Mutating a minibinder against a YppE family protein

The target was a YppE family protein from Peribacillus tepidiphilus.

Target sequence: MDYENVRSATNDLIRLNNRCNEIFEETRRNDKEPDFYQQVKPFADEVQGTSEKWLELMGNWIKKENPRYIHLIQCIQTVENLNMIAVQAFYPKTSYNRFKSHYQSVDFQLKNILKHVSDCVHGN

Starting binder sequence: NPFSSSIARFMLEILYAPAERLIRLLKELKPNGESPEEIRRVEKALRRIRRKIRALSRELKRASQ

Predicted starting complex, target first:
């Protein structure tokens, strides 16, 4: 069912976003440059693949349900931010305030989408 | 230089996908006479991503010299 798939995929992105924040905190403690091919690329590829699947599901769901408060541009921007911080999290020179702002924005947007998806099913 | 050529190239690839998605969205909105506010939001987002792409492309050129 489209609702269950959208909900599950949205929760997957919330978990990956939380993982970005965990990586960033580790990076700032360790102050070490990462190995791009062994650490950065495998994680970034996972985030990219997962977010591509999520965008496909959201696009299909938006077309079917025509939700009042969810627009595809929000989803595209959320995925852009998530994929960028998935890389930036590994680098000690990444701005703390900018990273946290993007991380918090992604978290807020995904949880807001999850709420509105639930509201559509339950008749708001 | 905060990133190597491999990292900068990888980050450019990350930005190409949302840029293409925004271009497609814009092409769908304009002919249908959809909300001017939505069109403006998409255009603003596309300009922002293009600025990021240009900045990374410039860094990549410097790193390759």
């Amino acid at each position: 069912m489209d609702y269950e798939n959208v909900r599950s995929a949205t929760n997957d992105l919330i978990r990956l976003n939380n993982r970005c924040n965990e990586i960033f905190e580790e990076t700032r403690r360790n102050d070490k440059e990462p190995d791009f091919y062994q650490q950065v690329k495998p994680f970034a590829d996972e985030v990219q693949g997962t977010s591509e699947k999520w965008l496909e599901l959201m696009g299909n769901w938006i077309k079917k349900e025509n939700p009042r408060y969810i627009h595809l541009i929000q989803c595209i921007q959320t995925v852009e931010n998530l994929n960028m911080i998935a890389v930036q999290a590994f680098y000690p020179k990444t701005s703390y305030n900018r990273f946290k702002s993007h991380y918090q924005s992604v978290d807020f947007q995904l949880k807001n989408i999850l709420k509105h998806v639930s509201d559509c099913v339950h008749g708001n | 230089n905060p990133f190597s050529s491999s990292i900068a190239r990888f980050m450019l690839e990350i930005l190409y996908a949302p840029a293409e998605r925004l271009i497609r969205l814009l092409k769908e909105l304009k002919p249908n006479g959809e909300s001017p506010e939505e069109i403006r939001r998409v255009e603003k987002a596309l300009r922002r991503i293009r600025r990021k792409i240009r900045a990374l492309s410039r860094e990549l050129k410097r790193a390759s010299q």

Every structure and every change in binding described here was predicted by computation, and none was measured.

1. The starting binder served as the reference, the best design so far. The first mutant changed E to N at position 38 and K to N at position 52, both in the binder's second helix. E38 had grazed target H71, and K52 had formed a salt bridge with target E80. The pair was predicted to be harmful and was dropped. Neither asparagine kept a steady contact. Asparagine is short and neutral, so the lost charge pairing with E80 was the likelier cost.

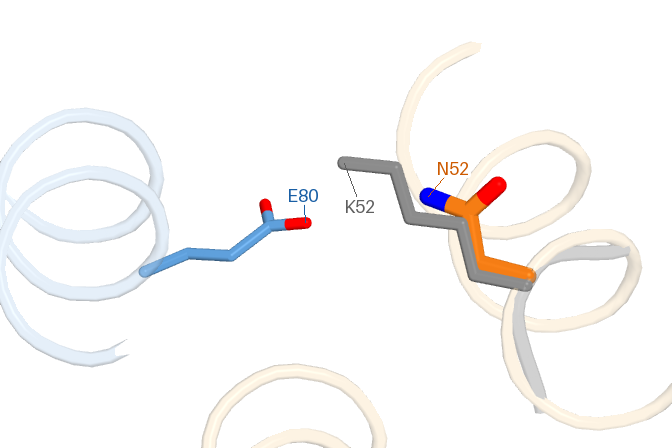
K to N at binder position 52 beside target E80, with the old side chain gray, the new one orange and the target's residues blue. In every panel, a dashed line is a polar contact in that particular model; the discussion ignores those that don't recur across predictions.

2. Next came I to D at position 14, in the first helix, and I to K at position 49, in the second. I14 had packed against target N83 and M84, and I49 against target E80. The combination was predicted to be very harmful. No reliable binding arrangement emerged. Burying a charge where a hydrophobic side chain sat is usually costly, which may have applied at either position.

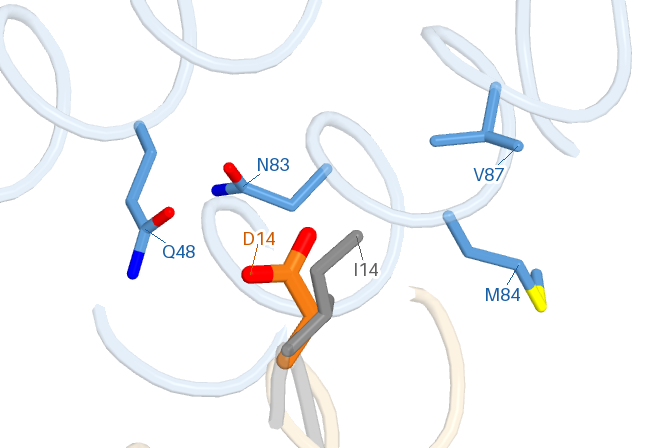
I to D at binder position 14, with target Q48, N83, M84 and V87.

3. This mutant combined F to W at position 10 with E to D at position 38. F10, in the first helix, had rested on target F36, K41, A44 and V87, while E38 had only brushed target H71. Together they were predicted to be strongly harmful. W10 exchanged K41 for target D45, D38 had no lasting contact, and binder S6 reached target F36. The larger ring may have crowded the site, although it was not tested alone.

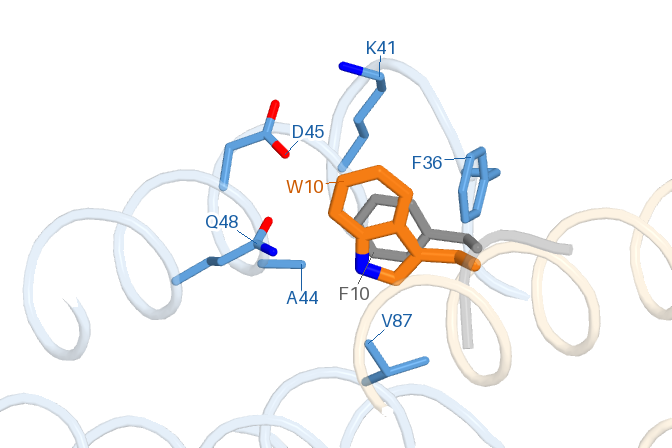
F to W at binder position 10, with target F36, K41, A44, D45, Q48 and V87.

4. The mutations here were F to Y at position 3, R to N at position 21 and L to Q at position 25. F3, in the opening loop, had lain against target Y91. In the first helix, R21 had covered target L55 and I76, and L25 had met target I73. The set was predicted to be harmful. Y3 kept Y91, but N21 lost L55, and Q25 only skimmed target L72, I73 and I76. These polar replacements probably covered the hydrophobic patch less well.

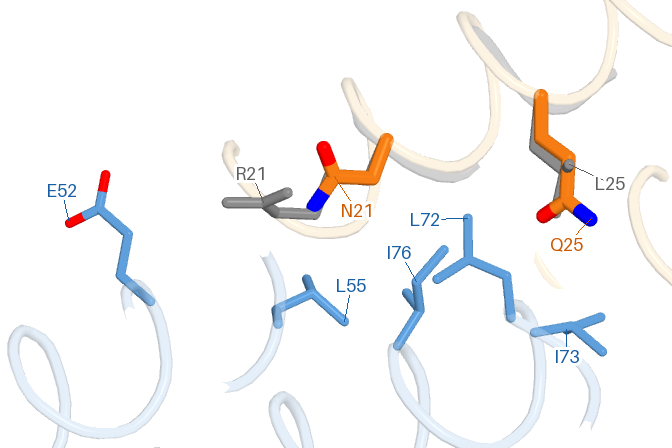
R to N at binder position 21 and L to Q at position 25, with target E52, L55, L72, I73 and I76.

5. Neighbours in the first helix changed together: R to K at position 21 and L to V at position 22. Both old residues had packed on target I76, and R21 also on target L55. Their joint effect was predicted to be very harmful. The model could not place the binder with confidence, so no contacts explained the result. Shortening both side chains at once might have weakened the hold on I76.

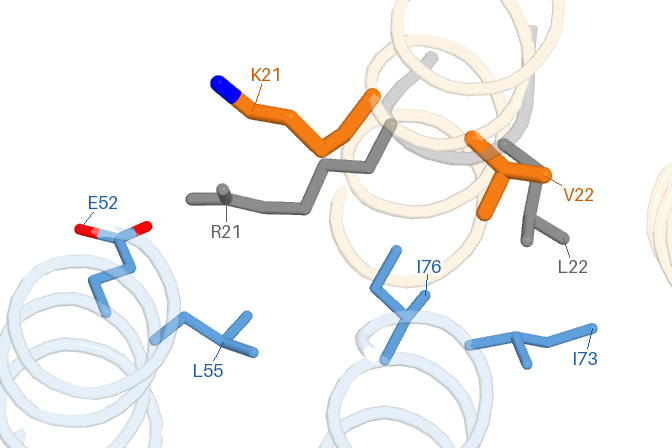
R to K at binder position 21 and L to V at position 22, overlaid on the reference's pose, with target E52, L55, I73 and I76.

6. The next mutant carried L to F at position 15 and L to P at position 22. L15, midway along the first helix, had touched target E80 and M84, and L22 had touched target I76. This was predicted to be severely harmful, and the binder's placement became uncertain. Proline lacks the backbone NH needed for helical hydrogen bonding and could have distorted the helix, though the phenylalanine may also have contributed.

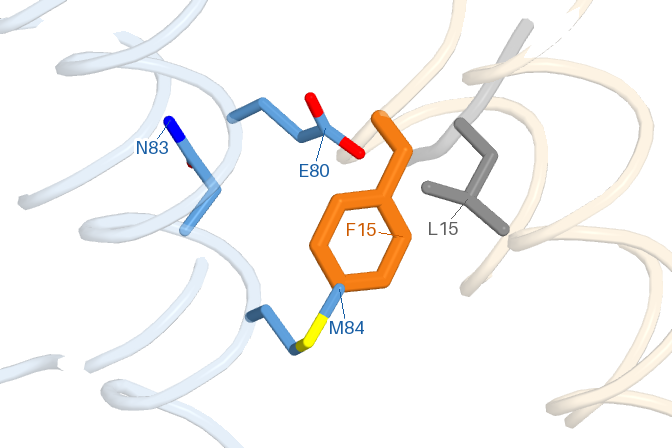
L to F at binder position 15, with target E80, N83 and M84.

7. L to F at position 15 was then paired with M to S at position 11. One helical turn apart, L15 had met target E80 and M84, and M11 had spanned target M84, V87 and Q88. The pairing was predicted to be very harmful. F15 retained the leucine's partners, but S11 merely grazed V87, and binder I14 lost M84. New contacts from binder S6 to target F36 and binder R21 to target E52, the latter a salt bridge, did not compensate. Thinner packing around M84 was a plausible cause.

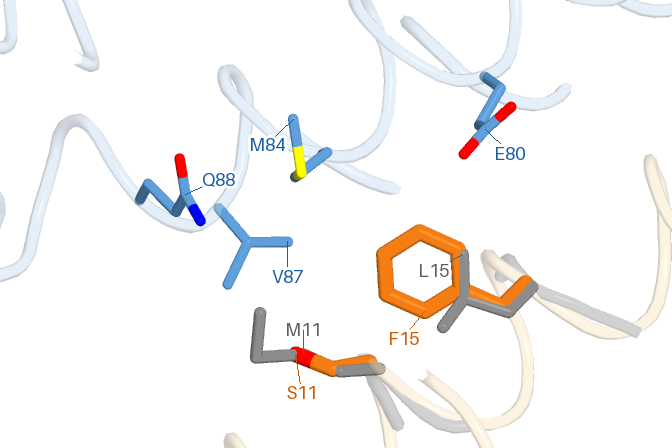
L to F at binder position 15 and M to S at position 11, with target E80, M84, V87 and Q88.

8. This mutant took M to K at position 11 and K to E at position 52. M11 had lain across target M84, V87 and Q88, and K52 had paired with target E80. The changes were predicted to be harmful. K11 held only M84, and the binder's new E52 put a negative charge near target E80. Binder S6 also replaced binder I7 against target F36. Lost packing and charge repulsion could each have mattered.

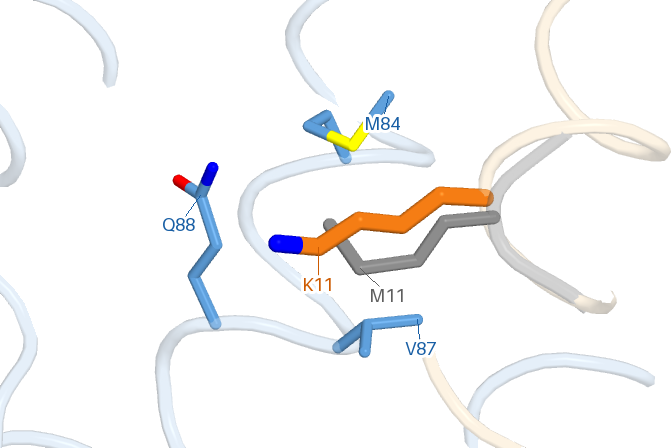
M to K at binder position 11, with target M84, V87 and Q88.

9. In the second helix, R to N at position 48 accompanied I to A at position 49. R48 had made a salt bridge with target E80, and I49 had packed against the same residue. Together these were predicted to be harmful. Neither replacement stayed in contact with the target, presumably because both were too short to reach E80.

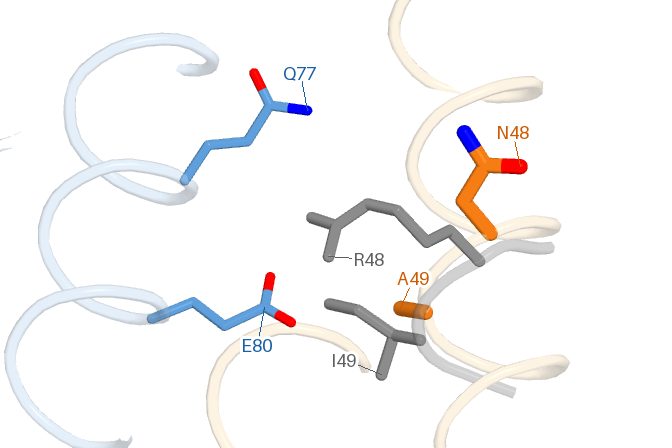
R to N at binder position 48 and I to A at position 49, with target Q77 and E80.

10. The mutations were L to M at position 15, L to N at position 25 and V to L at position 42. L15 had contacted target E80 and M84, while L25 and V42 had met target I73 from different helices. The mutant was predicted to be very harmful to binding, and no dependable complex was modelled. A polar residue beside I73 was one possible reason, but the effects could not be separated.

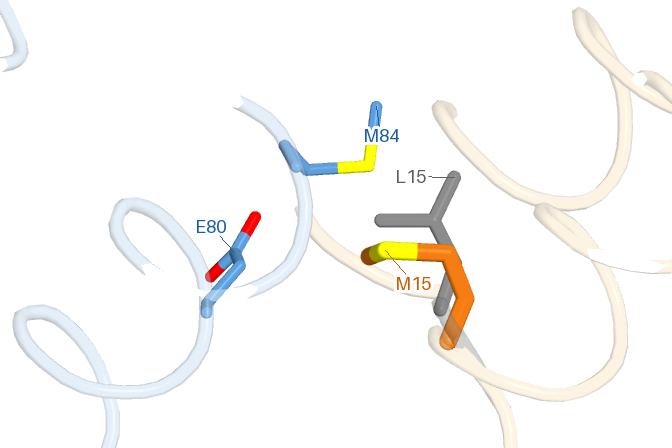
L to M at binder position 15, with target E80 and M84.

11. F to Y at position 3 returned, now with F to L at position 10. F3 had packed on target Y91, and F10 on target F36, K41, A44 and V87. This pair was predicted to be helpful, and the mutant became the reference. Y3 only brushed Y91, L10 kept F36 and V87, and binder S6 settled against F36. Given the tryptophan result, a smaller hydrophobic residue may have suited position 10, although the tyrosine's share was unknown.

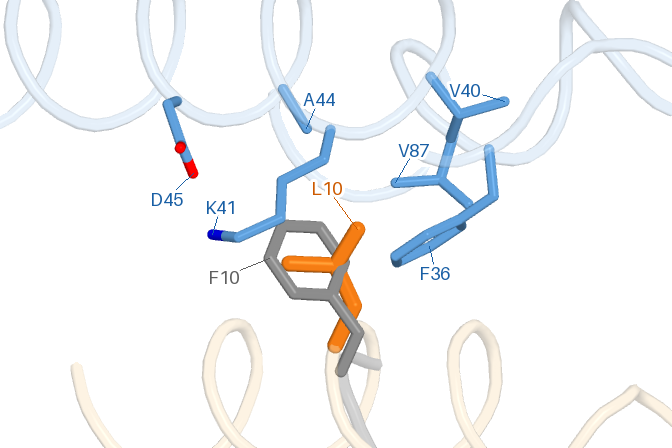
F to L at binder position 10, with target F36, V40, K41, A44, D45 and V87.

12. The new reference received I to L at position 7 and R to K at position 48. I7, early in the first helix, had touched target F36 and Y91. R48 by now only grazed target Q77. The exchange was predicted to be harmless but no improvement, so it was not kept. L7 held the same partners, K48 had no steady partner, and binder L10 reached target A44. Both swaps preserved the side chain's character, which probably explained the small difference.

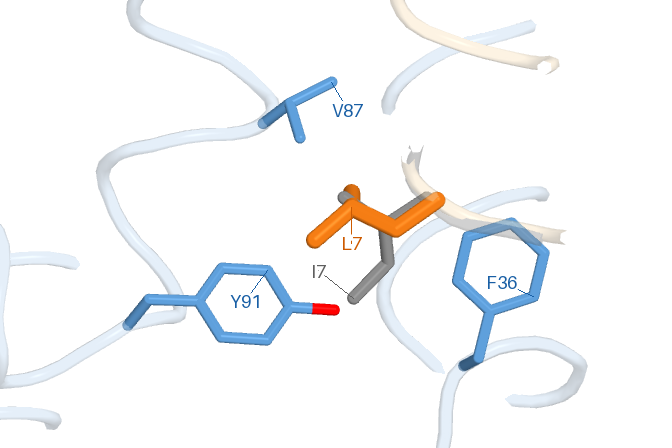
I to L at binder position 7, with target F36, V87 and Y91.

13. This mutant combined M to A at position 11, L to I at position 15 and I to V at position 49. In the reference, M11 had packed on target M84 and V87, L15 on target E80 and M84, and I49 on E80. The combination was predicted to be harmful. A11 lost V87, I15 kept its partners, and V49 only skimmed E80. Binder N1 and Y3 gained a hydrogen bond and packing, respectively, with target E33. As with serine and lysine, poorer coverage from position 11 was a likely cost.

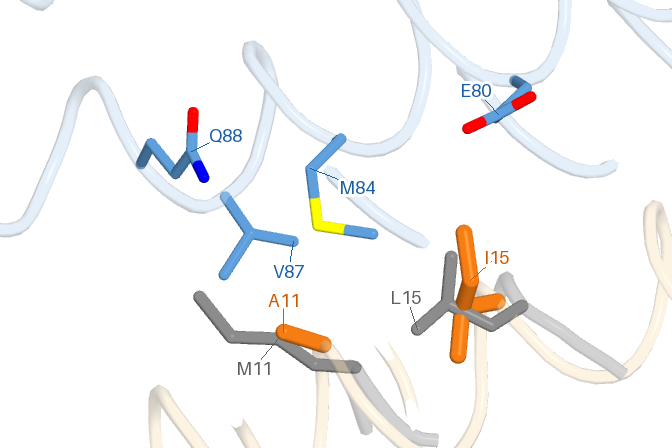
M to A at binder position 11 and L to I at position 15, with target E80, M84, V87 and Q88.

14. Along the first helix came M to T at position 11, L to K at position 15 and R to Y at position 21. M11 had covered target M84 and V87, L15 target E80 and M84, and R21 target L55 and I76. These were predicted to be strongly harmful. The binder had no trustworthy position on the target, perhaps because polar and charged groups had replaced hydrophobic ones around M84.

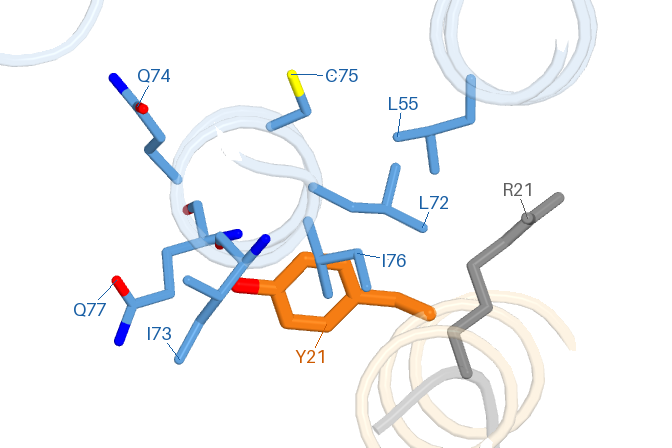
R to Y at binder position 21, overlaid on the reference's pose, with target L55, I76 and nearby residues.

15. E to F at position 28 was tried with I to A at position 49. E28, in the first helix, had made no regular target contact, while I49 had leaned on target E80. The result was predicted to be very harmful. Neither new residue held the target, although binder L22 gained target I73. Alanine again seemed too short for position 49, but the contacts did not explain so large a drop.

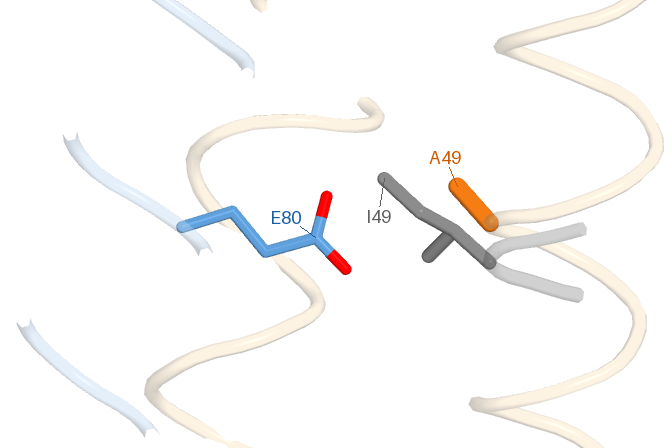
I to A at binder position 49, with target E80.

16. The mutations were Y to I at position 3, R to W at position 21 and L to V at position 22. Y3 had brushed target Y91, R21 had packed on target L55 and I76, and L22 on I76. Overall they were predicted to be harmless, and the reference stayed. I3 left the target, and V22 kept I76. W21 spread over target E52, L55, E56, L72 and I76, hydrogen bonding to E52. Binder L10 reached target A44, and binder E28 formed a salt bridge with target K63. Gains may have offset losses, and valine at position 22 was evidently tolerable in this setting.

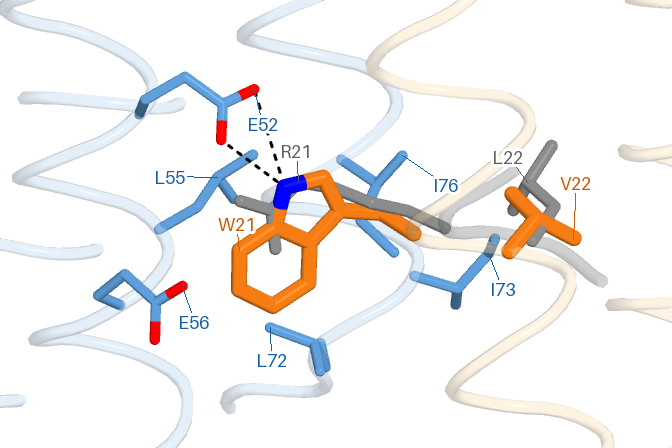
R to W at binder position 21 and L to V at position 22, with target E52, L55, E56, L72, I73 and I76.

17. This mutant brought together I to A at position 7, R to K at position 21 and I to V at position 49. I7 had contacted target F36 and Y91, R21 target L55 and I76, and I49 target E80. The set was predicted to be helpful, and all of it passed into a new reference. A7 kept Y91, K21 kept both partners, and V49 grazed E80. In the binder's loop, P2 now packed on target K93, while Y3 packed on target Q88 and hydrogen bonded to target T94. Alanine may have let the loop approach, but no mutation was isolated. K21 and V49 had each appeared in poorer mutants, so context seemed to matter.

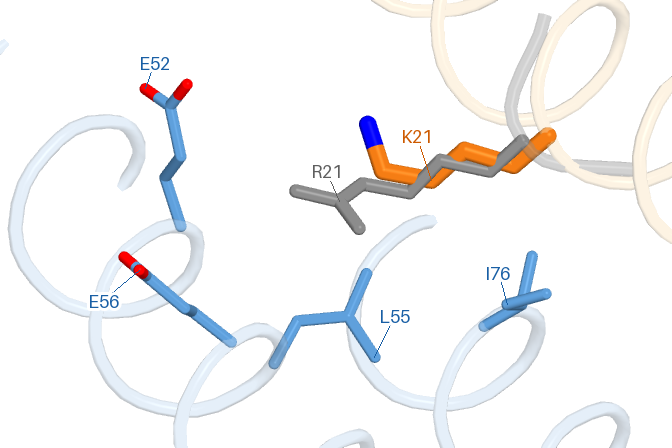
R to K at binder position 21, with target E52, L55, E56 and I76.

18. Next were S to G at position 6 and L to Y at position 22, both in the first helix. S6 had rested on target F36, and L22 on target I76. The pair was predicted to be harmless, with no clear gain, and was set aside. G6 hardly met F36. Y22 packed on target I73, I76 and Q77 and hydrogen bonded to target E80, against which binder V49 now packed too. The tyrosine's added reach may have balanced glycine's weaker packing and low helix preference.

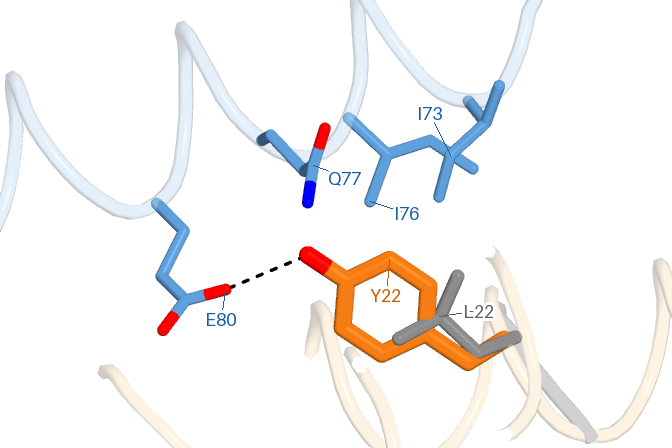
L to Y at binder position 22, with target I73, I76, Q77 and E80.

19. The second helix received R to Y at position 41, V to L at position 42 and R to Y at position 48. R41 had grazed target I73, V42 had packed on it, and R48 had lacked a steady partner. This mutant was predicted to be very harmful. The binder sat differently, with Y41 on target E33 and F36 and L42 on target Y91. Y48 lay against target F36, K41, A44, D45 and Q48, hydrogen bonding to the last two. The added aromatic surface may have drawn this helix to the patch the first helix had occupied.

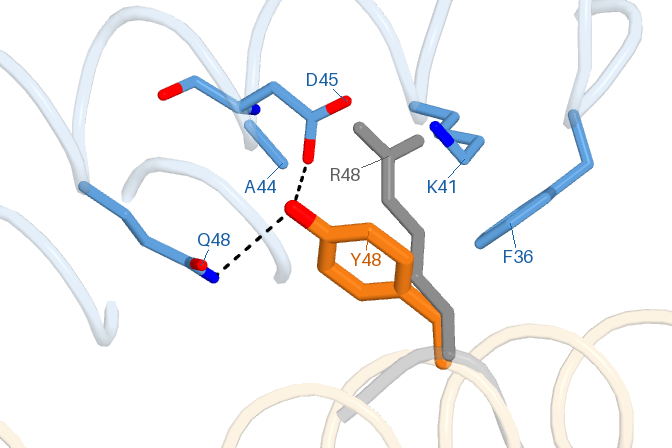
R to Y at binder position 48, with the reference binder overlaid on the mutant's pose and target F36, K41, A44, D45 and Q48 shown.

The best design overall was mutant 17, which had a confidently modelled interface and was predicted to bind far better than the start. It carried F to Y at position 3, I to A at position 7, F to L at position 10, R to K at position 21 and I to V at position 49.

Final binder sequence: NPYSSSAARLMLEILYAPAEKLIRLLKELKPNGESPEEIRRVEKALRRVRRKIRALSRELKRASQ

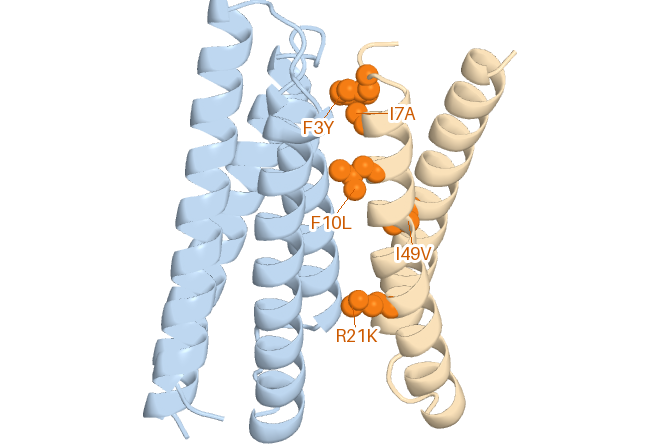
The final complex, with the target pale blue, the binder pale orange and the side chains that differ from the start as orange spheres.

Because mutations always came in groups, the preferences at single positions remained inferences. The predictions favored a hydrophobic stripe along the binder's first helix: L10 on target F36 and V87, a long nonpolar M11 across target M84, V87 and Q88, and I14 and L15 around M84. Further along, they favored a long side chain at binder position 21 over target L55 and I76, a hydrophobic or aromatic one at 22 on I76, and L25 and V42 on target I73. Target E80 was best served by positive K52, with binder P18 packed against it and valine or isoleucine at position 49. Near target Y91, the favored design had small residues at binder positions 6 and 7 and a loop tyrosine that hydrogen bonded to target T94.

The predictions disfavored mutants with short or charged residues at binder position 11, charges at 14 or 15, tryptophan at 10, proline at 22, polar residues at 25, alanine at 49, no positive charge at 52, or tyrosines at 41 and 48. Extra contacts alone did not ensure better predicted binding.